Designing a minibinder against a bacterial BrnT family toxin

Our target is a bacterial toxin of the BrnT family, and our binder is a helical protein of 92 residues.

The target sequence is MEFEWDDNKRLKNIERHGLDFLDVWQLFDGDYIKGPAKLGEGGEERFLITGMIHGLYVTGVFTMRGTVTRVISLRRARNNERREHEEIHGS

The starting binder is NLLEGFDFRKKEDQRAALEALRNSDLSPEEIAEKAAEAISKFVEEIEDPERQENIKRFARSLRRYAGKFTKKQLINEIASLLLWVRRALEDQ

The two are predicted to dock like this:
Amino acid sequence: MEFEWDDNKRLKNIERHGLDFLDVWQLFDGDYIKGPAKLGEGGEERFLITGMIHGLYVTGVFTMRGTVTRVISLRRARNNERREHEEIHGS
Amino acid sequence: NLLEGFDFRKKEDQRAALEALRNSDLSPEEIAEKAAEAISKFVEEIEDPERQENIKRFARSLRRYAGKFTKKQLINEIASLLLWVRRALEDQ
């Protein structure tokens, strides 16, 4: 899977959330839940992925640019997002 | 059919179906096809037309692009699809 992002947004995401877009591959290599697609401004389709980065529950916002996955933001998962992940993937 | 008989209103059945897919020798395309077939009657019970349409579109996308996922990623996509179905039915 190929990723891209705006590097200024990457730096802001580290500052605001302590999460680096460079680690995003961990969400897609582990167990994850994909949220419903939602149209953004200008008709851009966006989706949510909740999974794990460095043992923390993380939710990312993404869009597709052809076959490339564009990273919009990463944040700590909300309690309901973590519970859904545990519900479907937990033992 | 590997997924026949599961009640996808129940989280335990969703988890059991995912485990059955993990243990199968099916191709990605077969996995996506069987999942889409298995959810179809549950999707027809969804009253919210926007949620129903979104789920149908997700299922079509999985069937079209199944080969672009690793097996683990495809299982994650199907887990998400099953959760969307259950939530839509629970909310009504």

The site centres on a target strand, Ile33 to Pro36, with the Gly30 to Tyr32 loop leading into it and a helix carrying Glu84, Glu87, Ile88 and His89 nearby. Every structure and binding effect here is a model's prediction, and none is an experimental finding. Mutations are always in the binder.

We begin in the binder's fourth helix with Gln73→Arg and Ser80→Val. Gln73 hydrogen bonds to the target's Phe28 and Tyr32, and Ser80 to its Lys34 backbone. Set against the start, predicted affinity comes out far behind. No reliable pose emerges. Valine lacks serine's hydroxyl, though either mutation could be responsible.

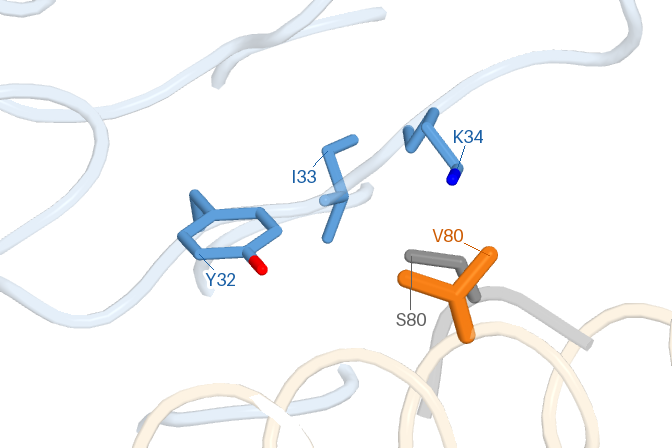
Ser80→Val beside target Tyr32, Ile33 and Lys34, with the old side chain gray, the new one orange and target residues blue. Each close-up shows one of several predicted models, with close polar atoms joined by dashes; the text counts only contacts that most of the models share.

Next come Asn76→Trp and Trp84→Leu. Asn76 hydrogen bonds to the target's Gly30, Tyr32 and His89, while Trp84 bonds to its Lys34 backbone and covers Gly35 and Pro36. The pair reduces predicted binding. Trp76 trades those bonds for one to target Asp31, and Leu84 keeps only Pro36, plausibly leaving the strand less well held.

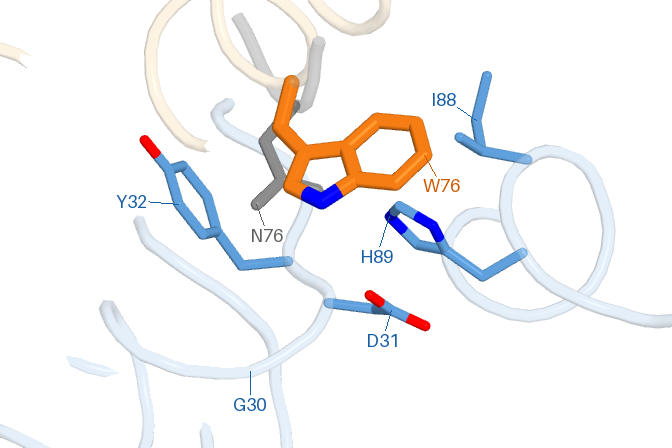
Asn76→Trp beside target Gly30, Asp31, Tyr32 and His89.

Now take Asn76→Gln with Phe58→Lys, in the third helix, where the phenylalanine grazes target Lys34. The binder becomes much weaker in the model. Gln76 still bonds to target Tyr32 and His89, but Lys58 brings a positive charge close to Lys34, so repulsion is a likely contributor.

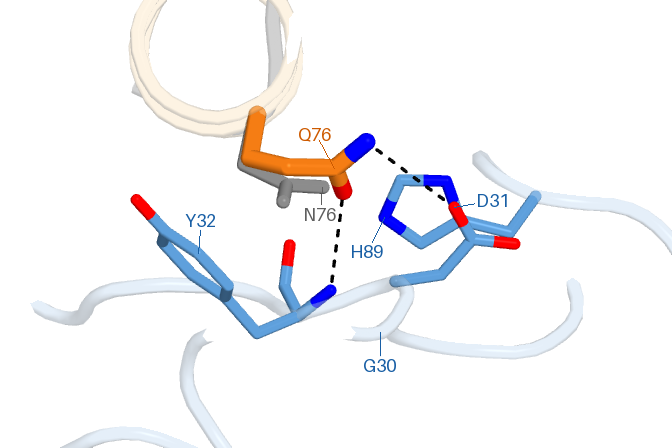
Asn76→Gln beside target Gly30, Asp31, Tyr32 and His89.

Another design combines Asn76→Met with Arg15→Tyr, replacing a first-helix residue that rests on target Ile88. Predicted affinity comes out about even. Tyr15 only brushes the target, while Met76 lies against asparagine's former partners without hydrogen bonding. Perhaps packing can substitute for those bonds.

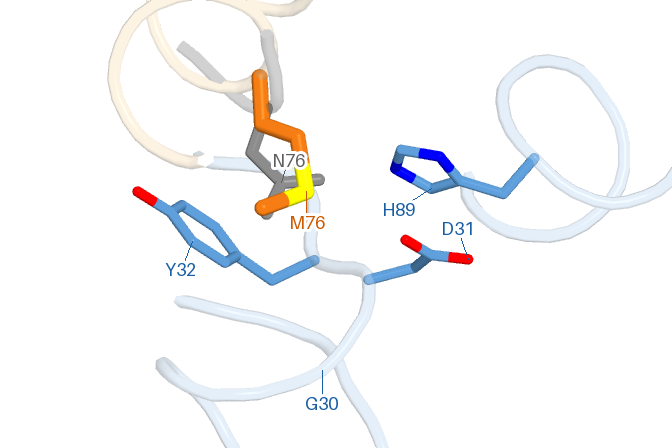
Asn76→Met beside target Gly30, Asp31, Tyr32 and His89.

Consider Glu4→Asp and Glu77→Asp. Glu4 sits in a loop with no lasting target contact, whereas Glu77 hydrogen bonds to target Tyr32 and forms a salt bridge with Lys34. Predicted binding improves, and this becomes the current lead. The shorter Asp77 keeps both links, and the third helix picks up target Pro36, Glu45 and Met64. The binder may sit slightly differently, but we cannot credit either mutation alone.

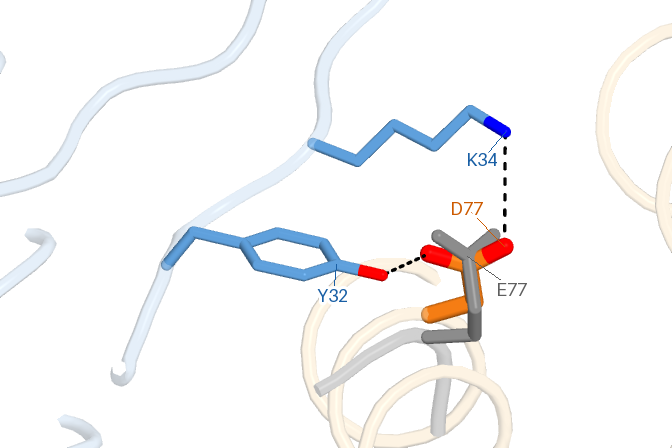
Glu77→Asp beside target Tyr32 and Lys34.

To that lead we add Lys34→Ala, Ile46→Val and Leu83→Phe. The binder's own Lys34 and Ile46 make no steady contact, while Leu83 touches target Glu84 and Ile88. The binder is predicted to become tighter, so all three carry forward. Phe83 also reaches target Ile33 and Glu87. A broader ring filling the space between strand and helix is a plausible, though unisolated, explanation.

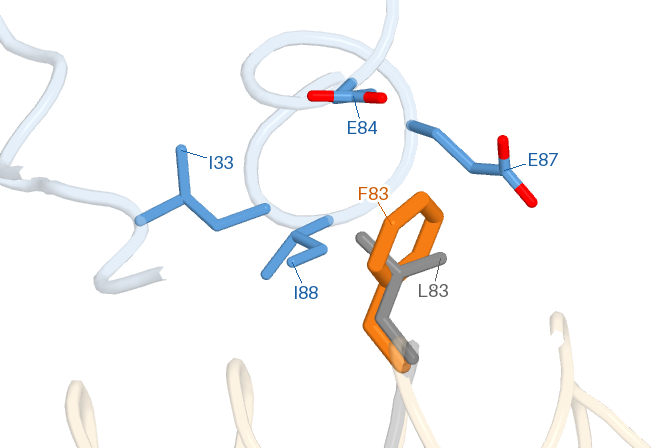
Leu83→Phe beside target Ile33, Glu84, Glu87 and Ile88.

Then we have Asn76→Arg, Asp77→Ala and Arg87→Lys. These replace the hydrogen bonds to target Tyr32 and His89 and the salt bridges to Lys34, Glu84 and Glu87. Predicted affinity falls far behind the current lead. The model finds no convincing pose, possibly because several polar anchors change at once.

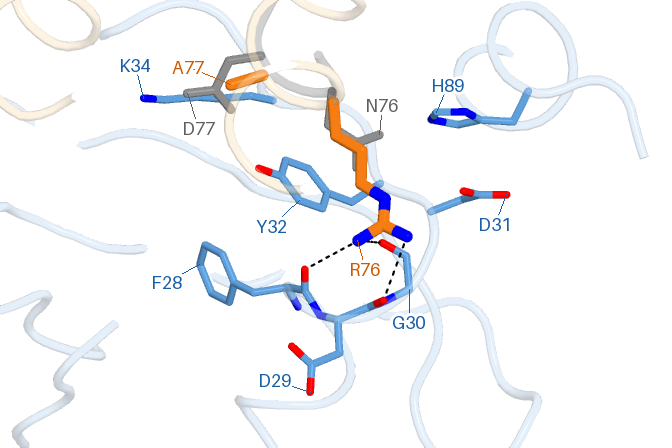
Asn76→Arg and Asp77→Ala near target Asp31, Tyr32, Lys34 and His89.

We turn to Phe58→Leu and Lys72→His. Phe58 now leans on target Lys34, and Lys72 bonds to the backbone of target Asp29. Together they improve predicted binding, giving a new lead. Leu58 touches both Lys34 and Gly35, and His72 bonds to the backbones of Asp29 and Gly30, although binder Gln73 and Asn76 each lose a bond. Closer fit at either position could be the reason.

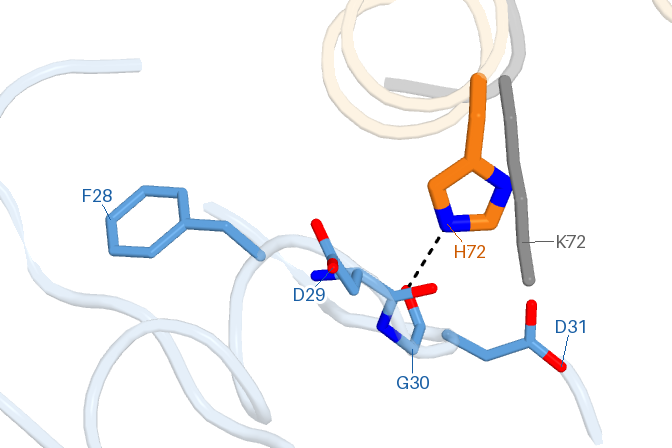
Lys72→His beside target Phe28, Asp29, Gly30 and Asp31.

The following design pairs Tyr65→Phe, at a contact with target Met64, with Asn76→His, at the contact with Tyr32 and His89. Modelled binding is neither tighter nor weaker, and the lead stays. Phe65 still meets Met64, suggesting the hydroxyl is dispensable. His76 stays against Tyr32 and bonds to Asp31 instead.

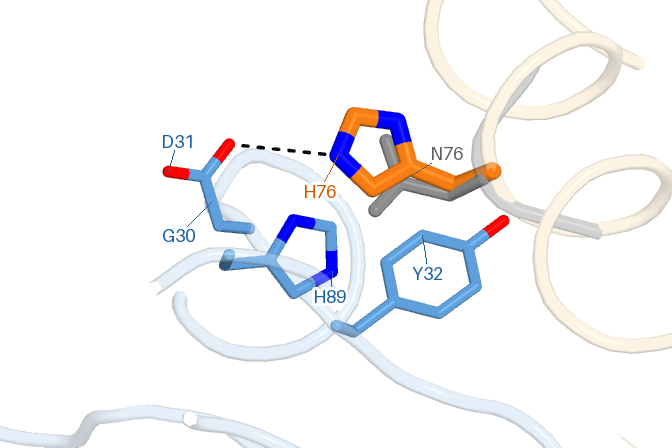
Asn76→His beside target Gly30, Asp31, Tyr32 and His89.

Tyr65→Phe appears again with His72→Lys, replacing the histidine that holds target Asp29 and Gly30. Predicted affinity is roughly level. Lys72 keeps the Asp29 bond, and binder Gln73 and Asn76 recover theirs. That apparent trade hints that Leu58 mattered more than His72 in the earlier gain.

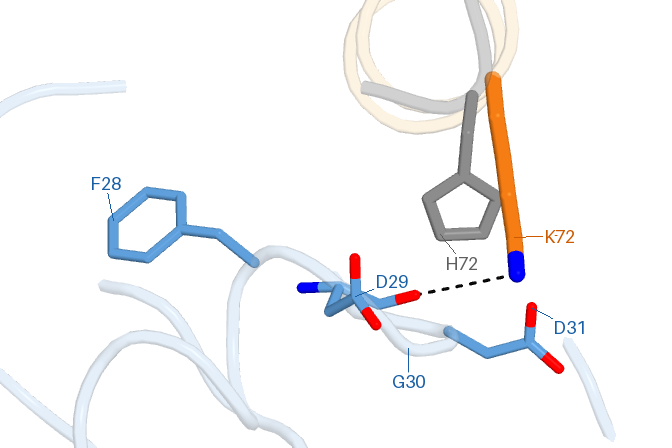
His72→Lys beside target Phe28, Asp29, Gly30 and Asp31.

Now for Leu58→Glu, Phe83→Tyr and Trp84→Asn. All three original residues lie against the target strand, with Trp84 spanning Ile33 to Pro36. Predicted binding is sharply reduced. Glu58 and Asn84 hardly reach target Lys34, and Tyr83 loses Ile33. The strand appears to need the nonpolar cover these mutations remove.

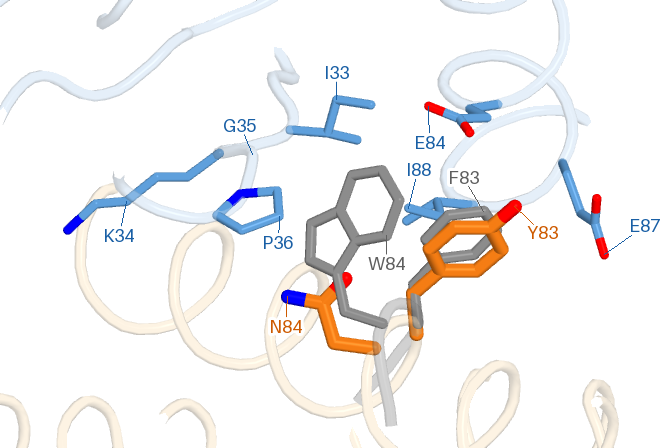
Phe83→Tyr and Trp84→Asn beside target Ile33 to Pro36, Glu84, Glu87 and Ile88.

With Asn54→Gln and Leu58→Val, we alter residues touching target Pro36 and Lys34 to Gly35, respectively. The binder is expected to become weaker. Gln54 keeps Pro36, but Val58 shifts onto that proline and binder Trp84 loses it. Valine may be too short to do leucine's job.

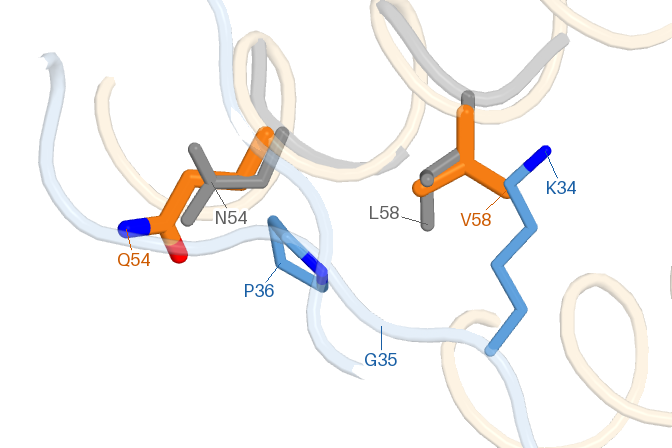
Leu58→Val and Asn54→Gln beside target Lys34, Gly35 and Pro36.

Next are Asn54→Asp, His72→Lys and Asp77→Glu, at the contacts with target Pro36, the Asp29 loop, and Tyr32 and Lys34. Computed affinity comes out about even. Each replacement keeps its main partners. Glu77 retains the salt bridge, so charge probably matters more than length here.

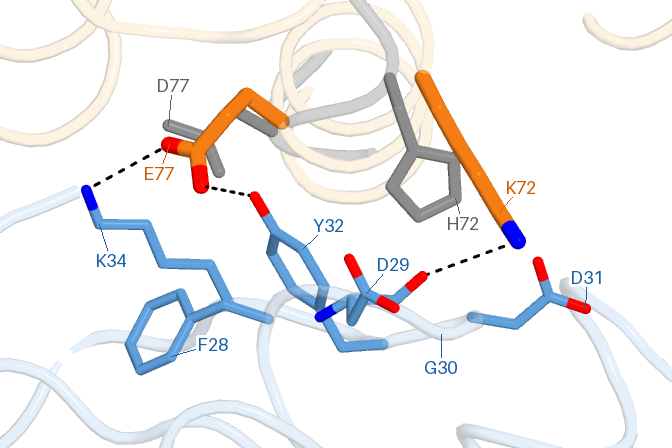
His72→Lys and Asp77→Glu beside target Asp29, Gly30, Tyr32 and Lys34.

Take Tyr65→Glu, Asn76→Tyr and Trp84→Ala, replacing residues on target Met64, Tyr32 and the strand. These greatly reduce predicted binding. Tyr76 still packs against the loop, but Glu65 scarcely meets Met64, Ala84 has no stable contact, and binder His72 loses its bonds. The missing tryptophan is a likely contributor.

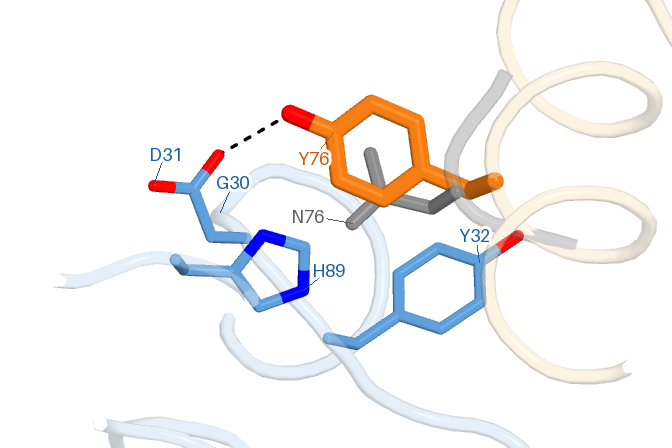
Asn76→Tyr beside target Gly30, Asp31, Tyr32 and His89.

Asn76→Ala and Asp77→Arg change both side chains that hydrogen bond to target Tyr32. The binder becomes far weaker in the prediction, with no dependable pose. Alanine offers little surface, and arginine would presumably repel target Lys34, which aspartate attracted.

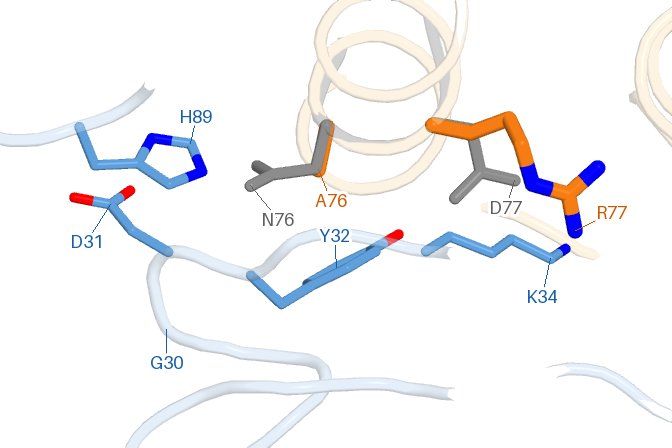
Asp77→Arg and Asn76→Ala, laid onto the earlier design's pose near target Tyr32, Lys34 and His89.

We also try Asn76→Leu and Trp84→Thr, again at the target's Tyr32 and its strand. Predicted affinity comes out far behind. Leu76 rests on Asp31 and Tyr32, while Thr84 makes no lasting contact. Since methionine and histidine were tolerated at 76, suspicion falls mainly on position 84.

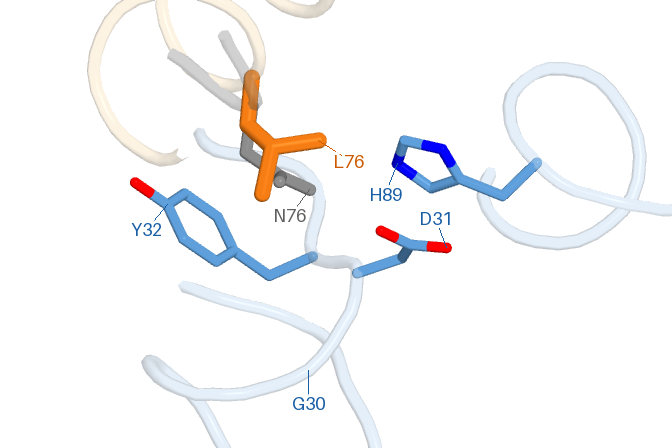
Asn76→Leu beside target Gly30, Asp31, Tyr32 and His89.

The best design therefore carries Glu4→Asp, Lys34→Ala, Ile46→Val, Phe58→Leu, Lys72→His, Glu77→Asp and Leu83→Phe. It is predicted to bind far better than the start, with a confidently modelled interface.

Its sequence is NLLDGFDFRKKEDQRAALEALRNSDLSPEEIAEAAAEAISKFVEEVEDPERQENIKRLARSLRRYAGKFTKHQLINDIASLLFWVRRALEDQ

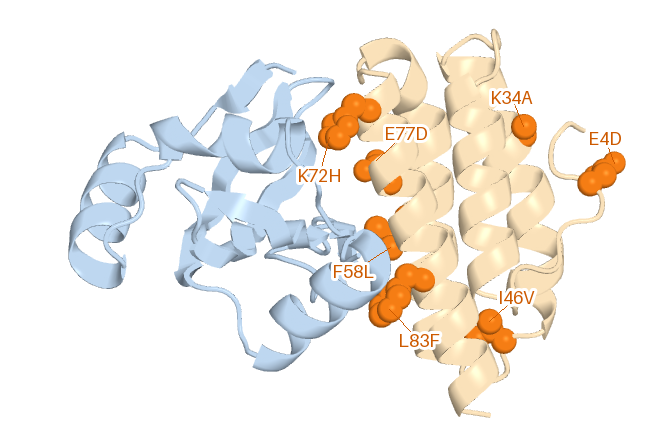
The final complex, with the target pale blue, the binder pale orange and side chains that differ from the start as orange spheres.

So what does this target want? Remembering that mutations always came in groups, the predictions favor nonpolar cover for its strand: binder Trp84 across Ile33 to Pro36, Phe83 between Ile33 and Ile88, and Leu58 on Lys34 and Gly35. Around that core, they favor an acid at binder position 77 for target Tyr32 and Lys34, and the best design retains Ser80 on the strand backbone and Arg86 and Arg87 against the target's glutamates.

There is more freedom elsewhere in the binder, with histidine or lysine at 72, either aromatic tried at 65, and asparagine, methionine or histidine at 76. The predictions argue against shrinking Trp84, putting valine or a charge at 58, and removing or reversing the negative charge that faces the target's Lys34.